A methionine at the start of a short helix marked this site on the Amphi-Trp domain-containing protein from [Candida] subhashii, with a largely hydrophobic patch and several acidic residues nearby. The binder was an antibody Fv.

Target sequence: MSQKESFELTIKADSSMGDVKELMENVLDLGGTIIEQTPEHNSLEIRLPRGKINDLDVSHVEHLQYVDDSKGETTTW

Starting Fv: VH: EVKLEESGGGLVQPGGSMKLSCVASGFIFSIYRMNWVRQSPEKGLDWVAEIRLGKKSPVTHYAESVKGRFTISRDDSKNSVYLQMNNLRPEDTGIYYCTPSESHFDYWGQGTLVTVSA VL: DVVMTQTPLSLPVSLGDQASISCRSSQSLLNWFKRNLLHWFLQKPGQSPKLLIYKATELASGVPERFSGSGSGTDFTLKISRVEAEDLGVYFCSQSVEYPYTFGGGTKLEIK

Co-folded model of the target and the binder:
Amino acid sequence: MSQKESFELTIKADSSMGDVKELMENVLDLGGTIIEQTPEHNSLEIRLPRGKINDLDVSHVEHLQYVDDSKGETTTW
Amino acid sequence: EVKLEESGGGLVQPGGSMKLSCVASGFIFSIYRMNWVRQSPEKGLDWVAEIRLGKKSPVTHYAESVKGRFTISRDDSKNSVYLQMNNLRPEDTGIYYCTPSESHFDYWGQGTLVTVSA
Amino acid sequence: DVVMTQTPLSLPVSLGDQASISCRSSQSLLNWFKRNLLHWFLQKPGQSPKLLIYKATELASGVPERFSGSGSGTDFTLKISRVEAEDLGVYFCSQSVEYPYTFGGGTKLEIK
Repeated sequence: MSQKESFELTIKADSSMGDVKELMENVLDLGGTIIEQTPEHNSLEIRLPRGKINDLDVSHVEHLQYVDDSKGETTTW
Repeated sequence: EVKLEESGGGLVQPGGSMKLSCVASGFIFSIYRMNWVRQSPEKGLDWVAEIRLGKKSPVTHYAESVKGRFTISRDDSKNSVYLQMNNLRPEDTGIYYCTPSESHFDYWGQGTLVTVSA
Repeated sequence: DVVMTQTPLSLPVSLGDQASISCRSSQSLLNWFKRNLLHWFLQKPGQSPKLLIYKATELASGVPERFSGSGSGTDFTLKISRVEAEDLGVYFCSQSVEYPYTFGGGTKLEIK
């Protein structure tokens, strides 16, 4: 079983630079990683240890979607 | 329909303390950041502090000029935000506004006057 | 800190004139999404500030179409196409892109 889960976050478009920084720091503090940043779509893709999504501060997140990562075992950064 | 009522201002001597309150209605209080912004003729509009709910504890930010002297807090069960002001200085004089926002100052109360004078 | 500079400090007009107010910031007000977190307020005598325009160009609810905002990055403009008596007061810009949030010094719109 994978010990990590991936999520796509749609961030509130009015978020300040500080808000986005706080969110990213929170992901890192939970043992996660930032997989991809797509500012054009208000989107941040993250990976977290299993179950840590429940500890994330989503105050700046408009929408959160689990990303199916069934082939992700070959990526380790 | 959005209503904000600041209170607790008055005259105080330098070095003194005062606590401001703001009671809000007409919106879902828990999803908004709450700010204190002050206004004086000499300094204009001057952001003081912000508080929002975090996952485990409130997240706060302060203007450098008030850090260590002022404490912002909120009680969501009472739709209220507070500003505890200690070691007050004459430059803290002004009208203090309570302003809820998501990323900009959408609504402002009428303000409460704080005068710090010997 | 982001310094916000407004010009002019005072703008005398006749009713029906166009008015234009400038706000310049010491650094870019674009956020991560390339949105300008620059806002405009009007404070009438004896009242608290009221939001007019947010994110540089968006009219707040109930604001007449004679108000418009433009600009990006560091240079912003508020325009009033036809000044009416209820438009008189002090106009402020503000930024919410970084802590501490900061305000311009104000522009007084008054009848000459």

All structures and outcomes were computed by comparing predicted complexes, and none was measured. Numbering runs sequentially along each chain, and binder residues are labelled heavy or light.

At the start, light Trp32 and Phe33 of CDR-L1 covered the hydrophobic patch, and the backbone of light Val97 met that methionine, target Met17. Heavy Arg33, heavy Arg52 and light Lys55 formed salt bridges to the acidic residues.

As I read the prediction, light p.Tyr99Trp was a gain for binding. The tyrosine in CDR-L3 had only grazed target Asp19 and Glu22, whereas tryptophan rested against Gly18 and Glu22. Its larger ring probably reached the helix surface that glycine leaves exposed. This mutant became the running best.

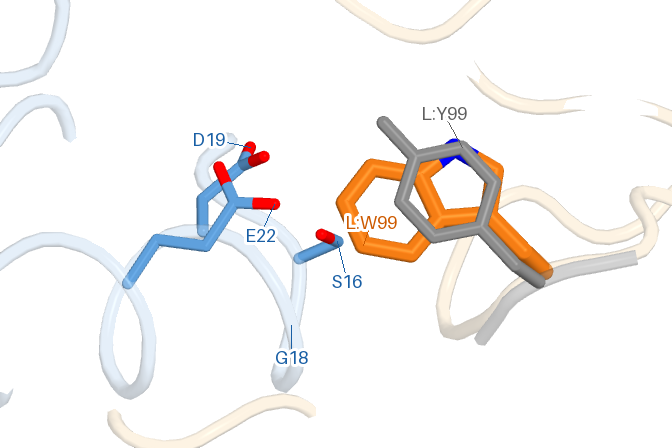
Light p.Tyr99Trp, with the old side chain gray, the new one orange, and target Ser16, Gly18, Asp19 and Glu22 blue. The close-ups each come from a single predicted structure, whose polar contacts are dashed; some don't hold up in repeat predictions, and the text doesn't count them.

Under light p.Trp32Phe with light p.Val97Asn, predicted binding was better. Phenylalanine stayed against target Val20, Gln37, Pro39 and Leu44, giving up Ile11, Met24 and a hydrogen bond to Gln37. In CDR-L3, asparagine kept the backbone bond to target Met17, added one to Gly18, and made further contact with Met17. Their contributions could not be separated, and both mutations were carried forward.

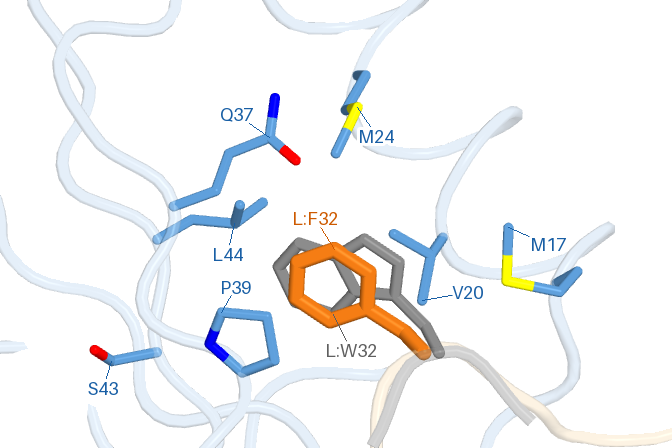
Light p.Trp32Phe among target Val20, Met24, Gln37, Pro39 and Leu44.

When light p.Leu30Pro was introduced into the running best, modelled binding was greatly weakened. Both residues only brushed target Met17, so the contacts did not explain it. Proline may have strained the CDR-L1 backbone, and leucine stayed.

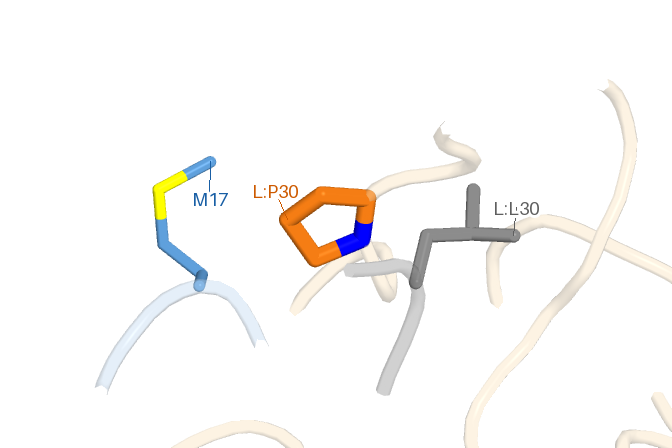
Light p.Leu30Pro near target Met17.

For light p.Leu30Lys with light p.Glu98Asp, the computed result was essentially unaltered binding. Lysine remained at the fringe of target Met17, and the shorter acid in CDR-L3 preserved the salt bridge to target Lys21. Leucine itself thus seemed dispensable, but neither mutation was kept.

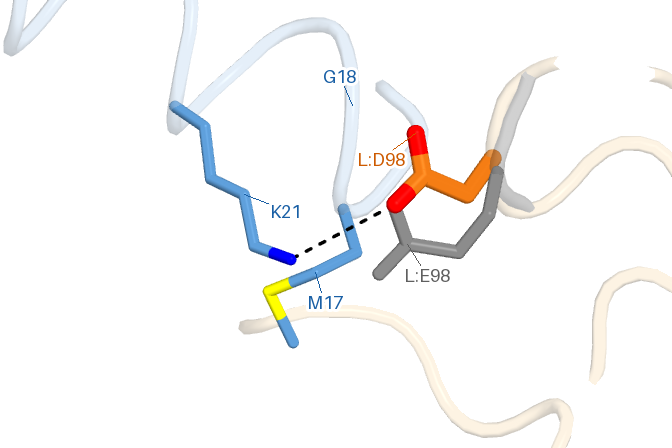
Light p.Glu98Asp beside target Met17, Gly18 and Lys21.

The sequence containing light p.Phe32Gly was predicted to bind far more loosely. The ring had covered target Val20, Gln37, Pro39 and Leu44, and without it the Fv could not be placed reliably. Glycine presumably left that patch unfilled.

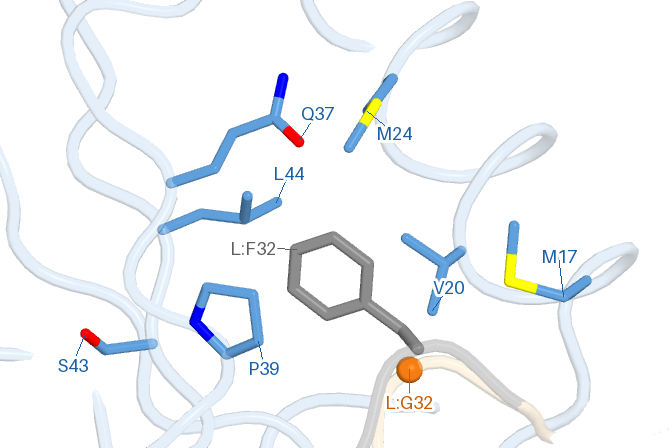
Light p.Phe32Gly laid onto the earlier pose, with target Val20, Gln37, Pro39 and Leu44.

Under light p.Trp99His, the expected affinity fell sharply. Tryptophan had lain against target Gly18, and the mutant yielded no dependable complex. A smaller, more polar ring probably covered the helix too poorly.

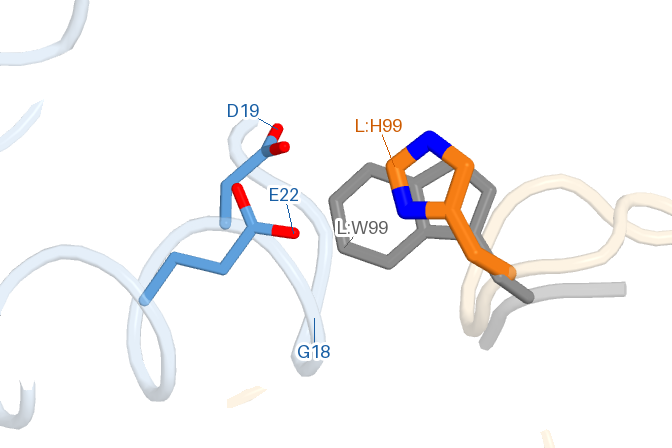
Light p.Trp99His beside target Gly18, Asp19 and Glu22.

I read light p.Phe33Ser with light p.Asn97Thr as a large predicted loss for binding. Phenylalanine had contacted target Ile11, Ala13, Pro39 and Asn42, while asparagine had bonded to Met17 and Gly18. The mutant's placement was uncertain, and this pair alone could not show which mutation was responsible.

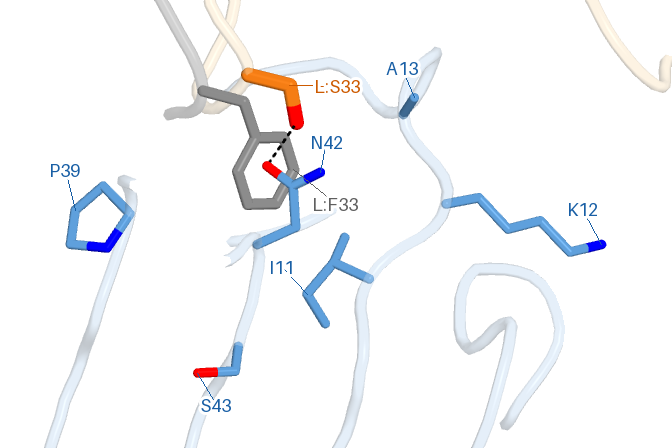
Light p.Phe33Ser among target Ile11, Ala13, Pro39 and Asn42.

With heavy p.Arg52Leu, modelled binding was much worse. This CDR-H2 arginine had bridged target Glu22 and Asp57 and hydrogen-bonded to Ser59. Leucine offers neither charge nor a side-chain donor, which likely explained why no convincing complex emerged.

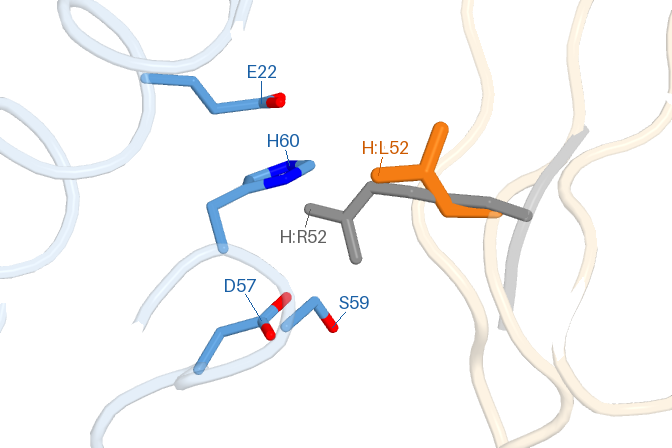
Heavy p.Arg52Leu beside target Glu22, Asp57, Ser59 and His60.

Introducing heavy p.Leu53Ile into the running best weakened predicted binding severely. Either side chain scarcely reached target Ser59, but the neighbours changed. Heavy Arg52 traded its hydrogen bond from target Ser59 to His60, and heavy Lys55 lost target Asn54 and Asp55, although light Trp99 gained target Asp19. Branching close to the backbone may have reshaped CDR-H2.

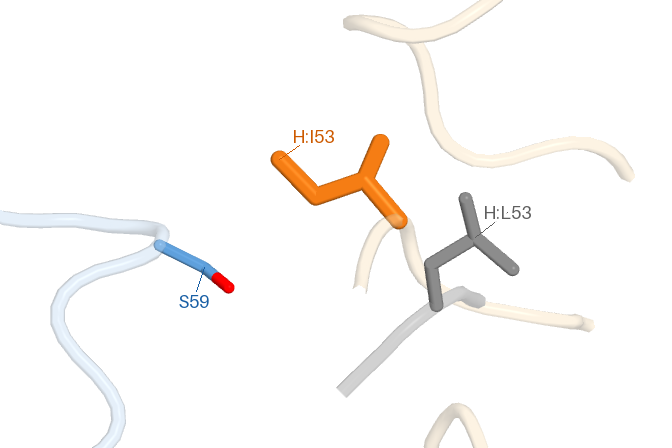
Heavy p.Leu53Ile near target Ser59.

The computation for heavy p.Ser103Gly with light p.Arg35Gly gave much weaker binding. The CDR-H3 serine had no consistent target contact, whereas the CDR-L1 arginine had paired with target Asp14. The mutant had no trustworthy bound arrangement. Lost charge or looser loops could have been the cause, but neither mutation was tested alone.

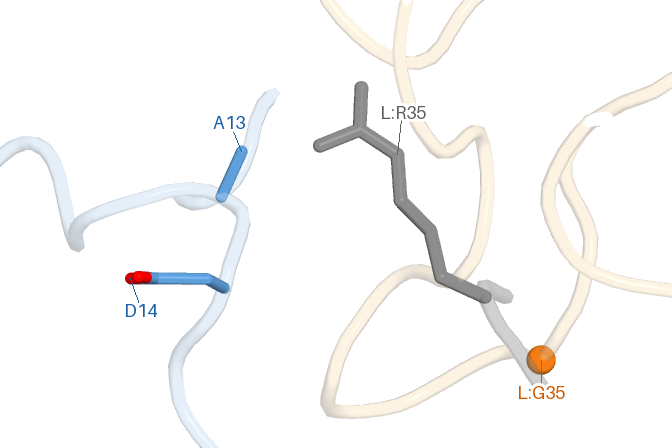
Light p.Arg35Gly beside target Ala13 and Asp14.

The mutant carrying heavy p.Gly54Asn bound more loosely in the prediction. Glycine had skimmed target Asp57, and asparagine found no lasting partner. Heavy Lys55 slipped off target Asp55 and Asp57, and heavy Arg52 again switched from target Ser59 to His60. The loop may have needed glycine's backbone freedom.

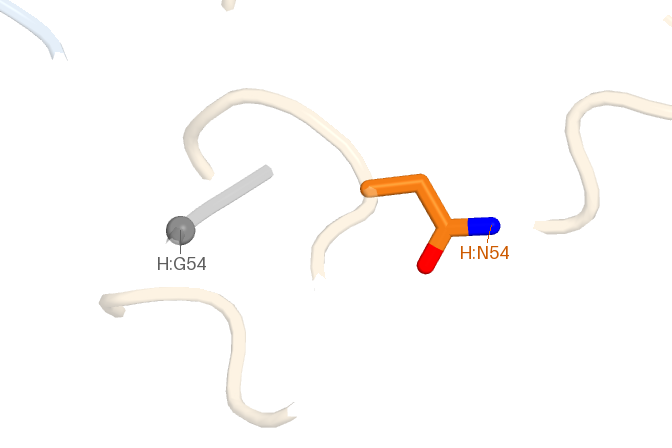
Heavy p.Gly54Asn, with the old binder laid onto the new pose and no target residue close enough to draw.

Under heavy p.Gly54Ser, computed affinity moved steeply downward. Serine also held no contact, and heavy Lys55 lost target Asn54 and Asp55. Heavy Arg52 made the same switch, and both it and light Trp99 gained target Asp19. Even a small side chain therefore appeared to disturb this loop.

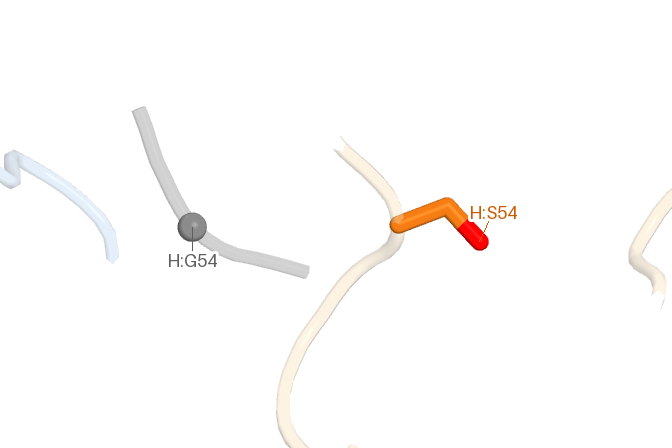
Heavy p.Gly54Ser, with the old binder overlaid on the new pose and no target residue within drawing range.

To my eye, light p.Trp99Thr was a major loss for predicted binding. With the ring over target Gly18 removed, the complex could not be modelled with confidence. Like histidine, threonine probably offered too little surface.

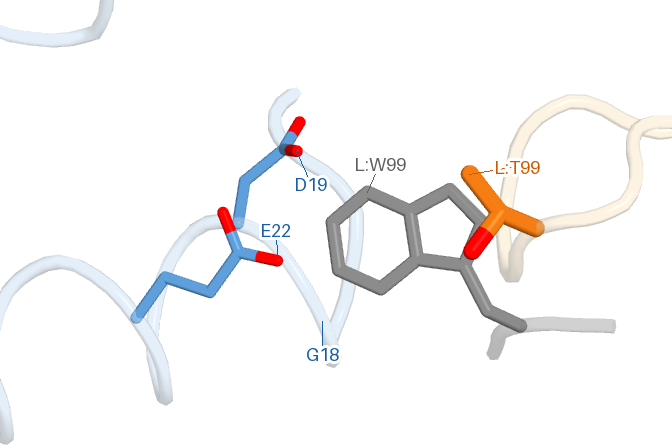
Light p.Trp99Thr beside target Gly18, Asp19 and Glu22.

Under light p.Asn97Thr alone, predicted binding was worse. Threonine retained only the backbone-to-backbone bond with target Met17, losing the one to Gly18. Light Glu98 picked up target Met17, while light Asn31 left target Ser16. Asparagine seemed to suit the helix start better than a branched residue.

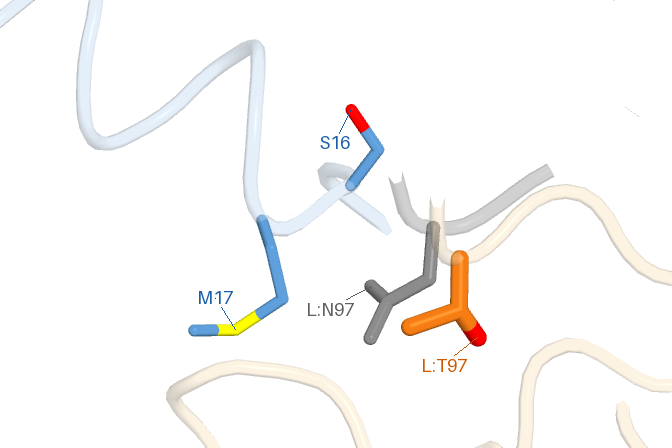
Light p.Asn97Thr beside target Ser16 and Met17.

When heavy p.Lys55Thr entered the running best, modelled binding was greatly weakened. Lysine had bonded to the backbone of target Asn54 and lain along Asp55 and Asp57, while threonine made no stable contact. This acidic stretch probably called for length and positive charge.

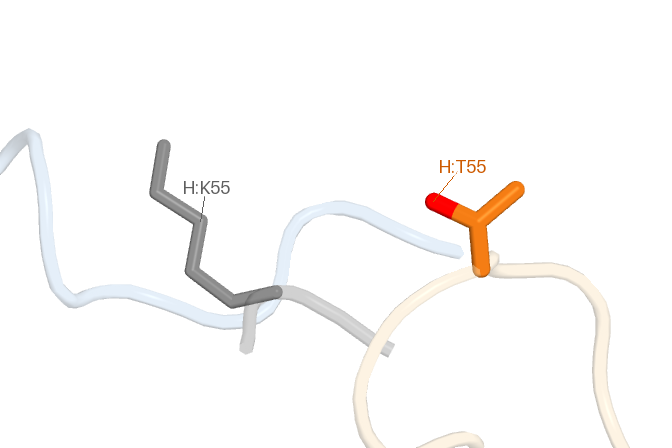
Heavy p.Lys55Thr, with the old binder laid onto the new pose and no target residue near enough to show.

Computed for light p.Phe32Leu with light p.Trp99His was far weaker binding. Leucine kept only target Pro39 from the patch, and histidine left Gly18 and hardly reached Glu22. The histidine had already been very costly alone, so leucine's share remained unknown.

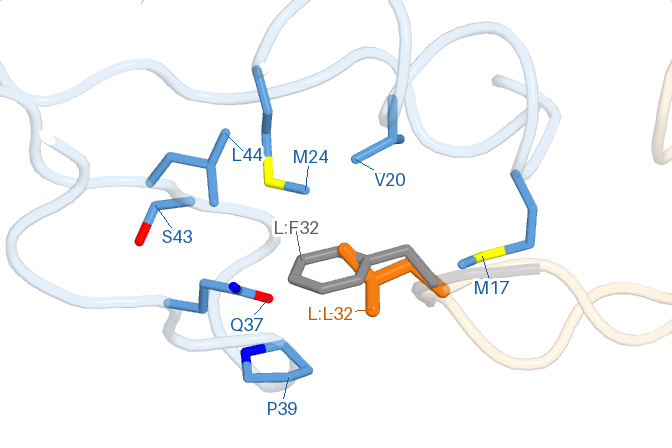
Light p.Phe32Leu among target Val20, Gln37, Pro39 and Leu44.

The sequence containing light p.Phe33Ser alone was predicted to bind far more tightly. Serine stayed against target Ala13 and hydrogen-bonded to Asn42, while light Phe32 gained target Ile11, Asn42 and Ser43. The smaller residue probably made room for the neighbouring ring. Its earlier pairing with light p.Asn97Thr had hidden this benefit, so the effects were apparently not additive. This mutant became the running best.

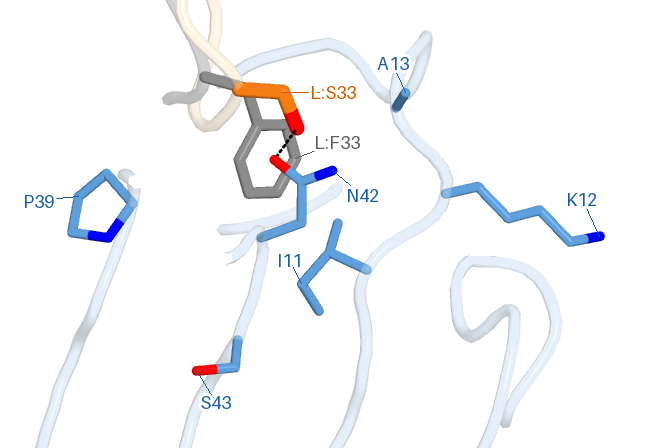
Light p.Phe33Ser beside target Ile11, Ala13, Asn42 and Ser43.

Under heavy p.Arg33Lys, the expected affinity hardly moved. Both residues at this CDR-H1 position formed a salt bridge to target Asp19, suggesting that either positive group sufficed. Arginine was retained.

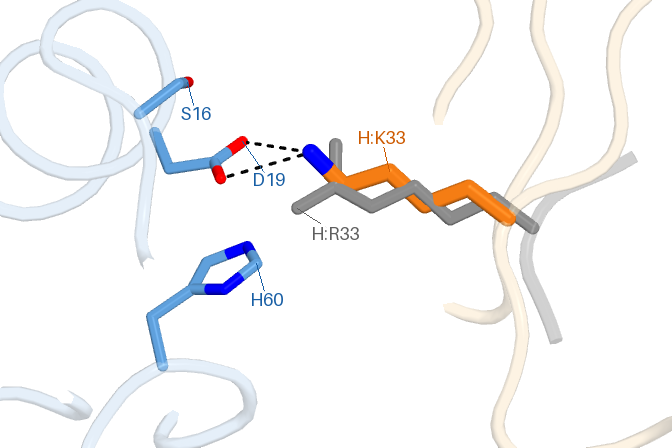
Heavy p.Arg33Lys beside target Ser16, Asp19 and His60.

The best design overall carried light p.Trp32Phe, p.Phe33Ser, p.Val97Asn and p.Tyr99Trp, with the heavy chain unchanged. Its interface was modelled confidently, and its predicted binding was far better than at the start.

Final Fv: VH: EVKLEESGGGLVQPGGSMKLSCVASGFIFSIYRMNWVRQSPEKGLDWVAEIRLGKKSPVTHYAESVKGRFTISRDDSKNSVYLQMNNLRPEDTGIYYCTPSESHFDYWGQGTLVTVSA VL: DVVMTQTPLSLPVSLGDQASISCRSSQSLLNFSKRNLLHWFLQKPGQSPKLLIYKATELASGVPERFSGSGSGTDFTLKISRVEAEDLGVYFCSQSNEWPYTFGGGTKLEIK

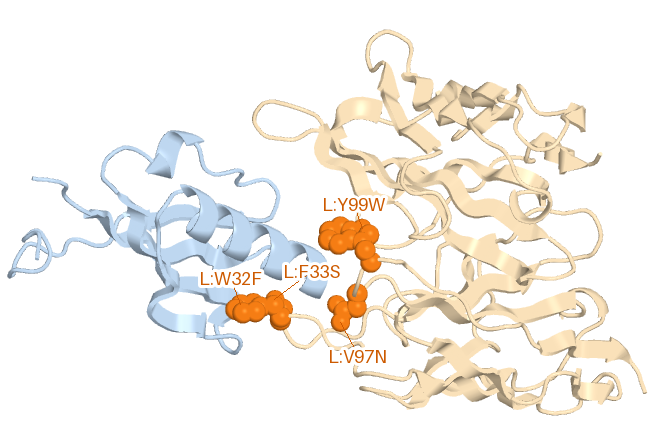
The final complex, with the target pale blue, the binder pale orange and the side chains that differ from the start as orange spheres.

On the light chain, the predictions favored Phe32 on the patch around target Val20 and Pro39, with a small, polar Ser33 beside it bonding to target Asn42. They favored light Asn97 against the backbone of target Met17 and Gly18, and the broad ring of light Trp99 over that glycine. On the heavy chain, they favored long, positive side chains: Arg52 for target Glu22 and Asp57, and Lys55 for target residues 54 to 57. Charge-preserving swaps were tolerated at heavy 33 and, alongside lysine at light 30, at light 98.

The predictions argued against removing the ring at light 32, shrinking light 99, threonine at light 97, short neutral residues at heavy 52 or 55, and the paired glycines at heavy 103 and light 35. They also disfavored proline at light 30, isoleucine at heavy 53, and asparagine or serine in place of heavy Gly54. Those positions hardly met the target, but probably shaped the loops that did.